The starting design is a 64-residue minibinder that lays two helices against its target, a YCII-related domain-containing protein.

Target sequence: MRVMVMVKATPSSEAGAMPDGQLLADMGRYNEELVKAGVMLAGEGLHPSSRGVRVRFSGSTRTVTDGPFTETHELVAGFWLWQVRSMEEAIEWVRRCPNPMPEDSEIEIRPVFEAEDFGPEFTPELREQEERLRQTLASRG

Starting binder sequence: SFSIFYAFFLFQKMVRAGARGNEEAFQLYKRILKKDFPGLSEEQVEDIERYAREIAEEYKEYYQ

A model of the two together, with the target as the first chain:
């Protein structure tokens, strides 16, 4: 199964806080273990929400709002996409993660939809079309 | 300003370059780190480089 692993923002990450060398090393070793185990499919850091934009959809209206945004614990500072056997495995990997922030922080794990989660309307033909699309998009990266 | 997580993945690129023996790429990622995080002291950059080379040595067999 695939899971989206979201590191929630903190006041430090929203301020663009500088990393220290020990934090880089601890997270570096952790990331290498994820790669070695074949768990890490992708991982990226995000800019603080001050660099972000929201577009609100309301009927025919599209309203653009520049960051920063409130509700810091609902914002994402970084993420991974993992291939794991179960949610229990994902939780164990997260338990082993060094705290990625210089303060109390939180990581959210959410399952990604798989072909099996779509009802009988997701035919073998549609599954094959989706697989060809994923391969095409991956070859561009 | 850049996120802490950008630093983690930039550091991972330094480690991988070191593990592959690609000194040119290693120095490139070090220069990018200094440019994107200008508040790092010379001592902090040296510590980061030392950590990256240590971890590169620990994981080098996975990149050969």
């Amino acid at each position: 199964m695939r899971v989206m692993v979201m590191v929630k923002a903190t006041p430090s990450s929203e301020a663009g806080a500088m990393p220290d060398g020990q934090l880089l090393a601890d997270m570096g070793r952790y990331n290498e273990e994820l790669v070695k185990a074949g768990v890490m499919l992708a991982g990226e850091g995000l800019h603080p929400s001050s660099r972000g934009v929201r577009v609100r959809f309301s009927g025919s209206t599209r309203t653009v709002t520049d960051g920063p945004f409130t509700e810091t614990h609902e914002l994402v500072a970084g993420f991974w996409l993992w291939q794991v056997r179960s949610m229990e495995e994902a939780i164990e990997w997260v338990r082993r993660c060094p705290n990625p922030m210089p303060e109390d922080s939180e990581i959210e794990i959410r399952p990604v939809f798989e072909a099996e989660d779509f009802g009988p309307e997701f035919t073998p033909e549609l599954r094959e079309q989706e697989e060809r699309l994923r391969q095409t998009l991956a070859s561009r990266g | 300003s850049f996120s802490i997580f950008y630093a983690f993945f930039l550091f991972q690129k330094m480690v991988r370059a070191g593990a592959r023996g690609n000194e040119e790429a290693f120095q490139l990622y070090k220069r990018i780190l200094k440019k994107d995080f200008p508040g790092l002291s010379e001592e902090q950059v040296e510590d980061i480089e030392r950590y990256a080379r240590e971890i590169a040595e620990e994981y080098k067999e996975y990149y050969q």

All structures and outcomes described here come from computation, not from measurement.

The binder's opening loop lies beside the target's Leu46 and His47. Its first helix presents Phe5 and Phe9 to the target's strands, and Phe8 and Phe11 to the target helix around Leu24. Its third helix follows that same target helix from Gly21 to Lys36. Each variant is compared with its parent, the best design so far.

## F2A+G39I

The binder's Phe2 rests on the target's His47, while its Gly39 has no steady target contact. What happens when the first shrinks and the second grows?

Prediction: The variant scores level with the parent. Ala2 only grazes the target and Ile39 makes no lasting contact, suggesting that the ring at position 2 contributes little.

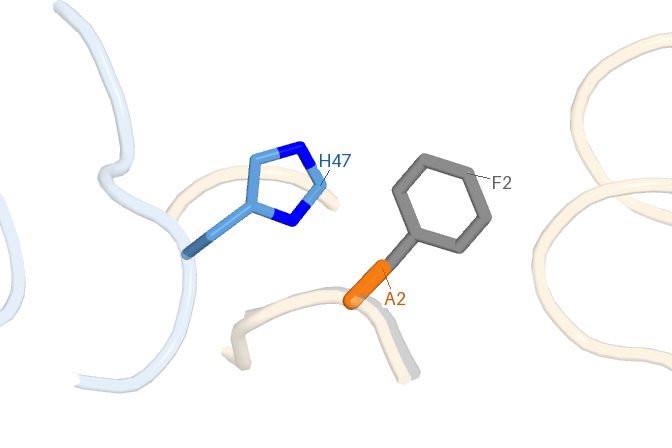
F2A beside the target's His47, with the old side chain gray, the new one orange and target residues blue, as in all close-ups. Throughout, dashed lines are the polar contacts of just the one model drawn; the discussion ignores those that don't recur across predictions.

## F9H+I55H

The binder's Phe9 covers the target's Gly43, Glu44 and Trp80, and Ile55 meets the target's Ala25 and Arg29. How does histidine fare at both positions?

Prediction: It scores far below the parent, and no reliable binding arrangement emerges. Polar rings may be poor replacements for nonpolar packing, though either substitution could be responsible.

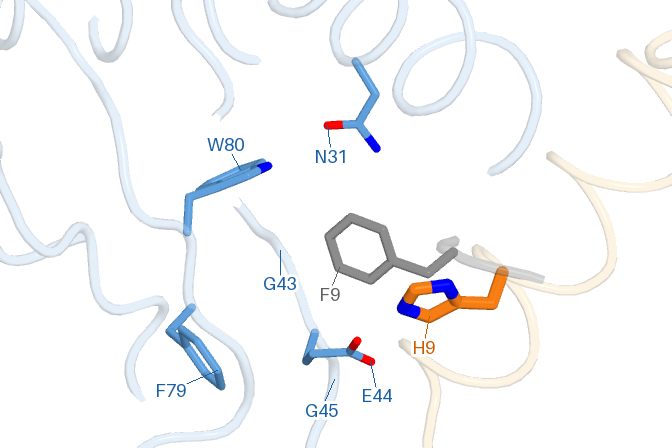
F9H with the target's Asn31, Gly43, Glu44, Gly45, Phe79 and Trp80.

## I48L+Y63S

The binder's Ile48 touches the target's Leu24, and Tyr63 both leans on and hydrogen-bonds to the target's Glu32. What do leucine and serine do here?

Prediction: The pair scores below the parent. Leu48 still meets Leu24, but Ser63 has no steady hold on the target. Losing the tyrosine's reach is the likelier cause, although it is not tested alone.

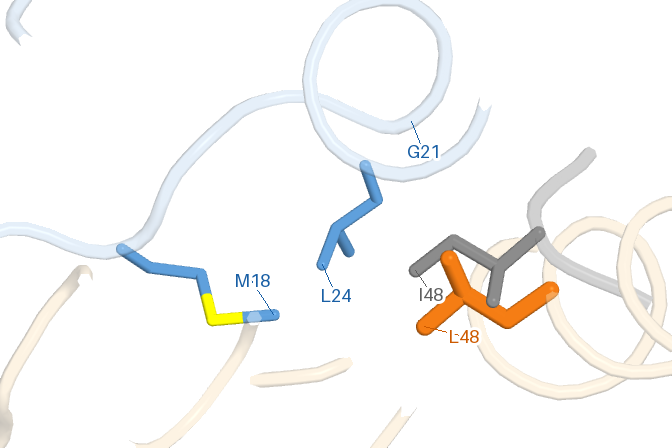
I48L with the target's Met18, Gly21 and Leu24.

## Y51K

The binder's Tyr51 lies against the target's Gly21, Gln22 and Ala25, hydrogen-bonding to Gln22. What follows from exchanging it for lysine?

Prediction: The variant scores above the parent and takes its place. Lys51 keeps the packing without the hydrogen bond. The contacts do not explain the gain, though a flexible chain with a charged tip may suit this spot.

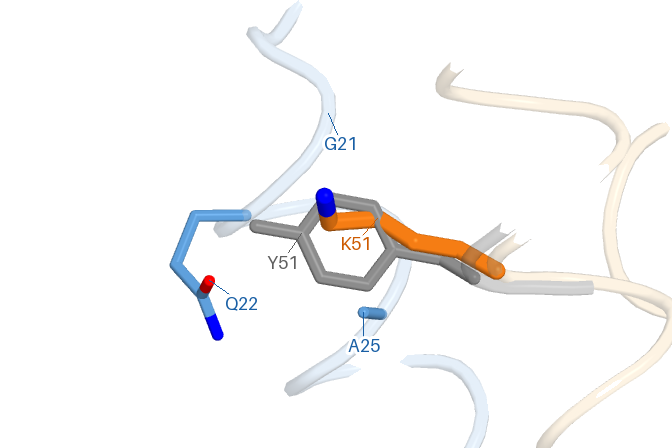
Y51K with the target's Gly21, Gln22 and Ala25.

## K51R+I55L

The binder's Lys51 sits on the target's Gly21, Gln22 and Ala25, and Ile55 on Ala25 and Arg29. How do their close chemical relatives compare?

Prediction: They score about the same, so the parent stays. Arg51 hydrogen-bonds to the target's Gln22, and Leu55 shifts to Gly28 and Arg29. Keeping a long cationic chain and an aliphatic one appears sufficient.

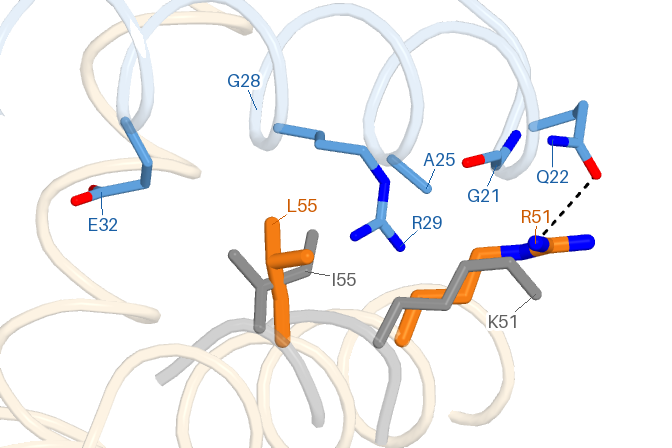
K51R+I55L with the target's Gly21, Gln22, Ala25, Gly28, Arg29 and Glu32.

## S1E+S3Y

The binder's Ser1 brushes the target around His47, and Ser3 hydrogen-bonds to the backbone of the target's Leu46. What is the effect of larger residues at both?

Prediction: This variant scores far below the parent. Glu1 hardly engages. Tyr3 reaches the target's His47, Pro48 and Arg51, but the Leu46 bond disappears, as does the binder's Phe2 contact with His47. The serine may anchor this loop, though the new charge could also matter.

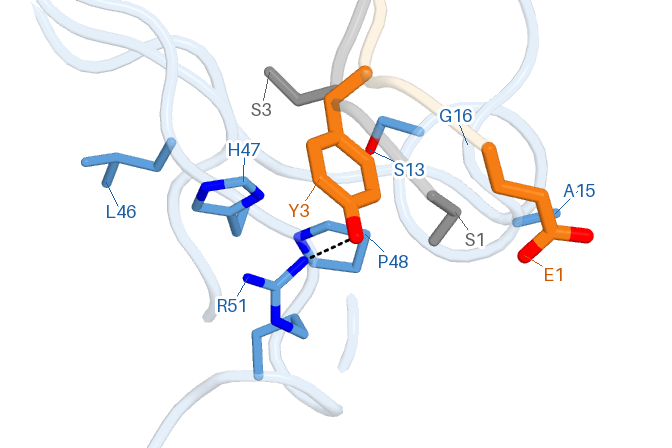
S1E+S3Y with target residues including Ala15, Leu46, His47, Pro48 and Arg51.

## I55Y

The binder's Ile55 nestles against the target's Ala25 and Arg29. How does tyrosine compare?

Prediction: Tyrosine scores far below isoleucine. It keeps both contacts and hydrogen-bonds to the Ala25 backbone, while the binder's Gln12 gains a bond to the target's Glu32. However, the binder's Tyr59 stops packing against the target's Glu33, so the ring may disturb how the helices meet.

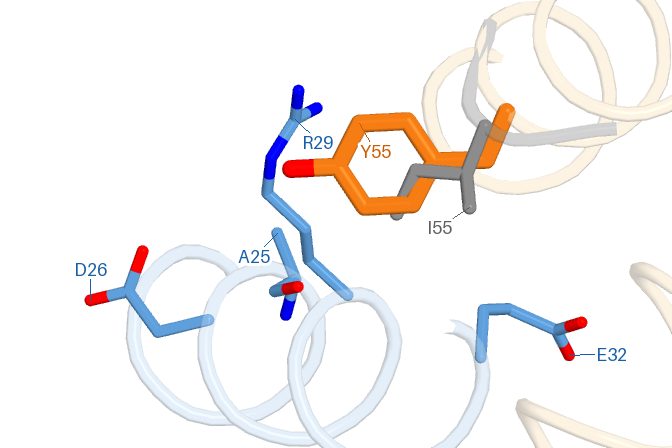
I55Y with the target's Ala25, Asp26, Arg29 and Glu32.

## F11I

The binder's Phe11 spans the target's Leu24, Ala25 and Gly28. What does isoleucine make of this surface?

Prediction: The result scores below the parent. Ile11 reaches only Leu24, and the binder's Gln12 leaves the target's Asn31, although Ile55 picks up Gly28. Alanine and glycine leave a shallow patch on a helix, which a flat ring probably covers better.

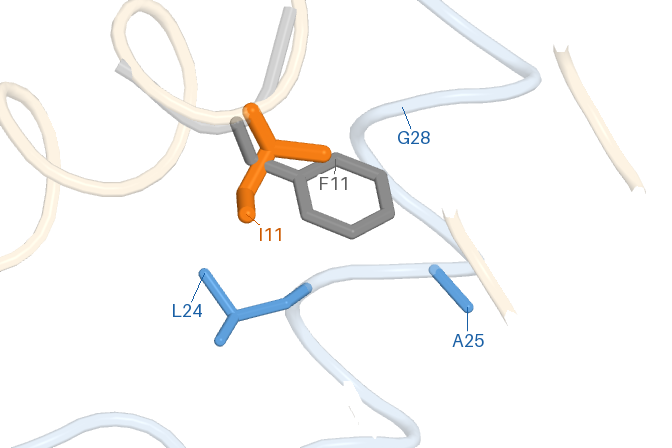
F11I with the target's Leu24, Ala25 and Gly28.

## F11L+I55Q

The binder's Phe11 and Ile55 both touch the target's Ala25, with Phe11 extending to Leu24 and Gly28, and Ile55 to Arg29. What happens with leucine and glutamine?

Prediction: Together they score far below the parent, and the binder finds no dependable placement. Removing a ring and adding polarity may undermine the same nonpolar patch, but the two effects cannot be separated.

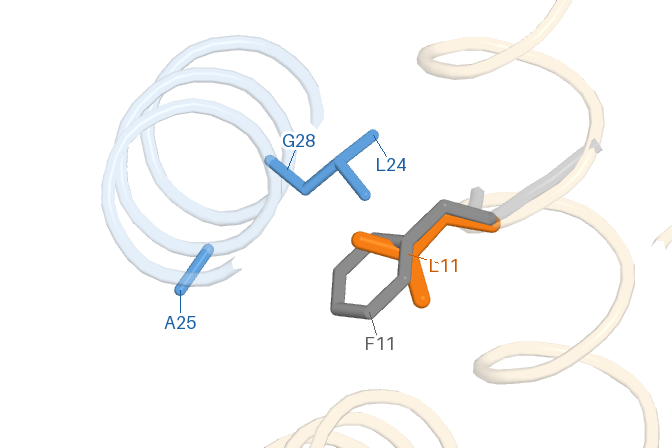
F11L with the target's Leu24, Ala25 and Gly28.

## Q12L

The binder's Gln12 rests against the target's Asn31. Does a nonpolar side chain alter the outcome?

Prediction: The variant scores on a par with the parent, which is retained. Leu12 touches the target's Asn31 and Glu32, and the binder's Phe9 reaches the target's Met40. The amide seems dispensable, and the extra packing brings no evident benefit.

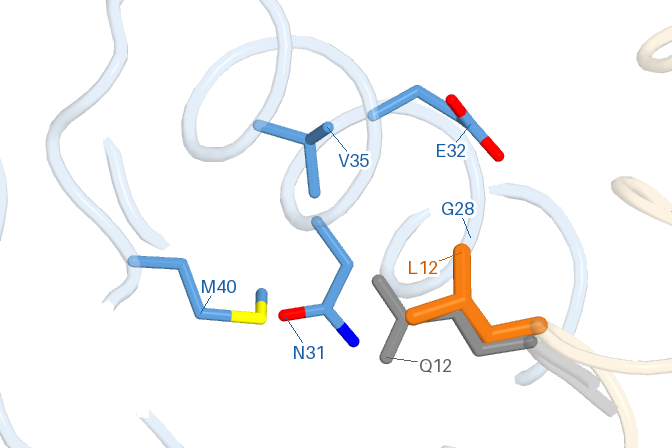
Q12L with the target's Gly28, Asn31, Glu32, Val35 and Met40.

## E58D

The binder's Glu58 forms a salt bridge with the target's Arg29. What does shortening the acid do?

Prediction: Aspartate scores about even with glutamate, and Glu58 stays. The salt bridge survives, probably because the long, flexible arginine can meet either acid.

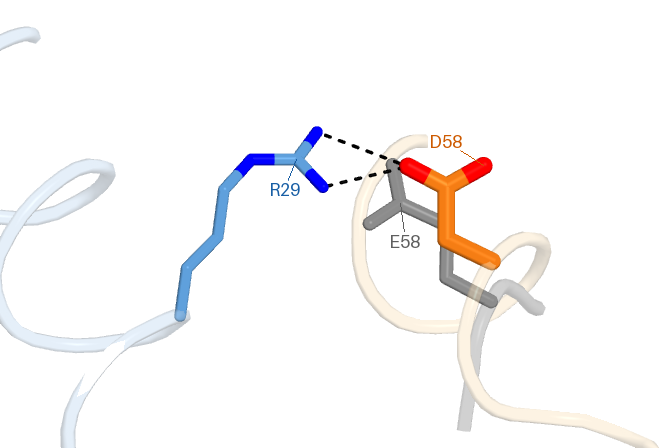
E58D with the target's Arg29.

## Y62L

The binder's Tyr62 lies along the target's Lys36 and hydrogen-bonds to it. How does leucine fare instead?

Prediction: Leucine scores above tyrosine, making this the new parent. Leu62 packs against Lys36 without a hydrogen bond, while the binder's Phe9 and Gln12 lose touch with the target's Gly43 and Asn31, respectively. Leucine may suit the lysine's hydrocarbon stem and favor the binder's helix, but the contacts alone do not account for the gain.

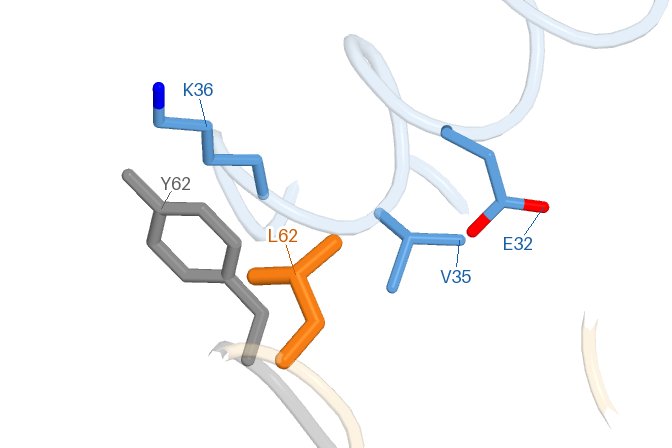
Y62L with the target's Glu32, Val35 and Lys36.

## F2Y

The binder's Phe2 leans on the target's His47. What does adding a hydroxyl do?

Prediction: The variant scores much like the parent and is not kept. Tyr2 meets His47 too, and the binder's Phe9 regains the target's Gly43. Together with the earlier alanine, this suggests a permissive position.

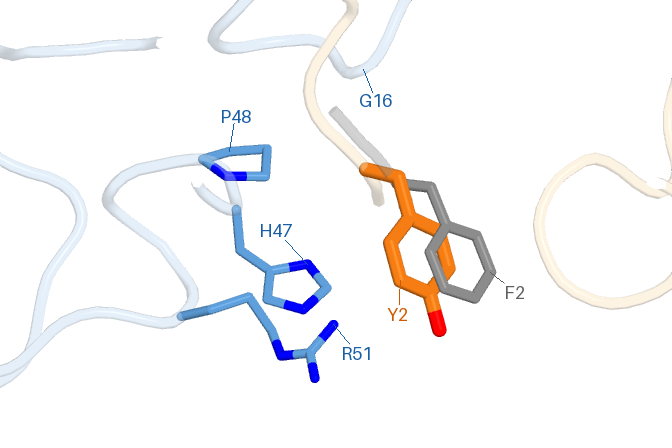
F2Y with the target's Gly16, His47, Pro48 and Arg51.

## F37Y

The binder's Phe37, in a loop, contacts the target's Met18. How is a hydroxyl received here?

Prediction: Again the two score alike, leaving the parent unchanged. Tyr37 keeps the Met18 contact, which presumably depends on the ring that both residues share.

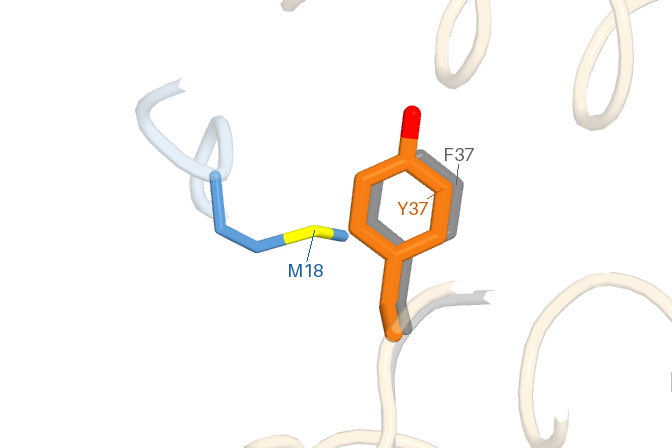
F37Y with the target's Met18.

## S3F+Y59N

The binder's Ser3 bonds to the target's Leu46 backbone and touches His47 and Pro48. Its Tyr59 covers the target's Arg29, Glu32 and Glu33, hydrogen-bonding to Glu33. What comes of enlarging one and shrinking the other?

Prediction: The combination scores far below the parent. Phe3 packs widely, including on the target's Ser13, Gly45 and Ala77, but lacks the Leu46 bond. Asn59 retains only Glu32, and the binder's Arg16 loses its salt bridge to that residue. Either substitution may be costly, and the added packing evidently does not compensate.

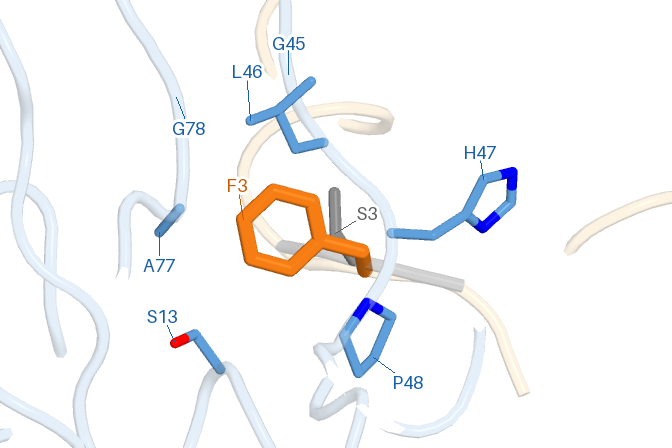
S3F with target residues including Ser13, Gly45, Leu46, His47, Pro48 and Ala77.

## F11W

The binder's Phe11 lies across the target's Leu24, Ala25 and Gly28. How does a larger ring system compare?

Prediction: Tryptophan scores far below phenylalanine. It touches the same residues, and the binder's Gln12 gains a hydrogen bond to the target's Asn31, but the binder's Val15 loses the target's Glu32. Since isoleucine also falls short, the site probably needs phenylalanine's particular size and shape.

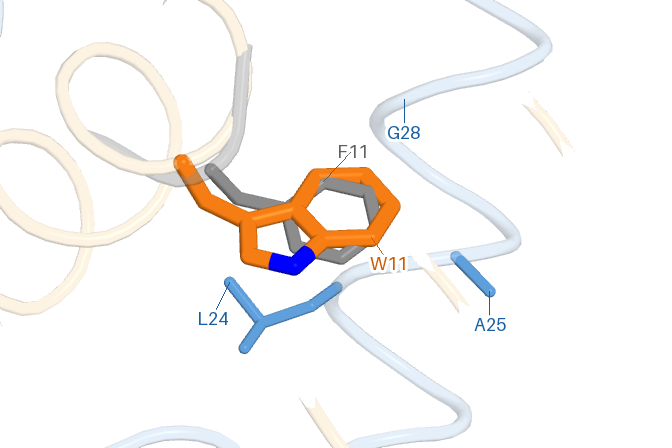
F11W with the target's Leu24, Ala25 and Gly28.

## F5M+L33M

The binder's Phe5 sits among the target's Val7, Gly45, Ala77, Gly78, Pro100 and Met101, while Leu33 only skims the target's Met18. What does methionine do at both positions?

Prediction: The variant scores above the parent and replaces it. Met5 packs against the target's Val7, Ala77, Gly78 and Trp80, and Met33 settles on Met18. The binder's Phe9 regains the target's Gly43 and Trp80, though some contacts elsewhere lapse, including the salt bridge from the binder's Arg16. Flexible side chains may let the first helix seat better, but neither substitution can be credited alone.

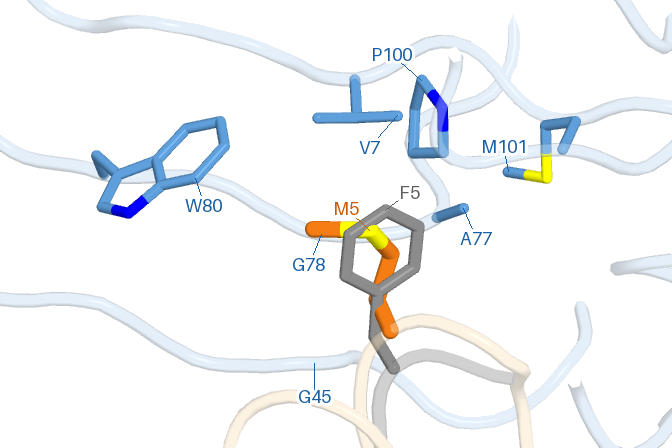
F5M with the target's Val7, Gly45, Ala77, Gly78, Trp80, Pro100 and Met101.

## The resulting design

The best design carries F5M+L33M+Y51K+Y62L. It scores far above the starting design, and its interface is modelled with confidence.

Final binder sequence: SFSIMYAFFLFQKMVRAGARGNEEAFQLYKRIMKKDFPGLSEEQVEDIERKAREIAEEYKELYQ

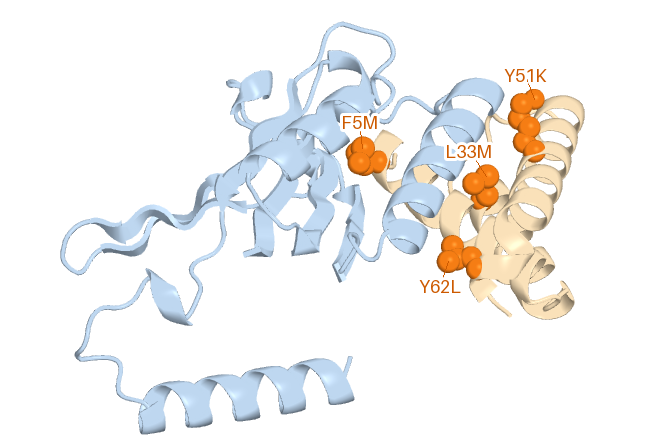
The whole final complex, with the target pale blue, the binder pale orange and side chains that differ from the start as orange spheres.

## What this target wants

The predictions favor a nonpolar first helix. Binder Met5 and Phe9 cover the target's strands around Trp80, while Phe11 fits the patch at the target's Leu24, Ala25 and Gly28, where isoleucine and tryptophan both fall short. Binder Phe8 also packs centrally, though it is never varied. Methionine at position 33, tested only alongside Met5, joins a ring at 37 against the target's Met18.

Along the third helix, the predictions favor lysine or arginine at 51, isoleucine or leucine at 55, and leucine at 62 beside the target's Lys36. Either acid at 58 pairs with the target's Arg29. Tyrosines at 59 and 63, bonded to the target's Glu33 and Glu32, look worth keeping, as does Ser3 against the target's Leu46 backbone, although that evidence comes from paired substitutions. Binder positions 2 and 12 appear tolerant.

The predictions disfavor tyrosine at 55 and, less certainly, aromatic residues at 3 and polar ones at 9 or 55. Added contacts and hydrogen bonds do not by themselves raise predicted binding, and a side chain's fit appears to matter more.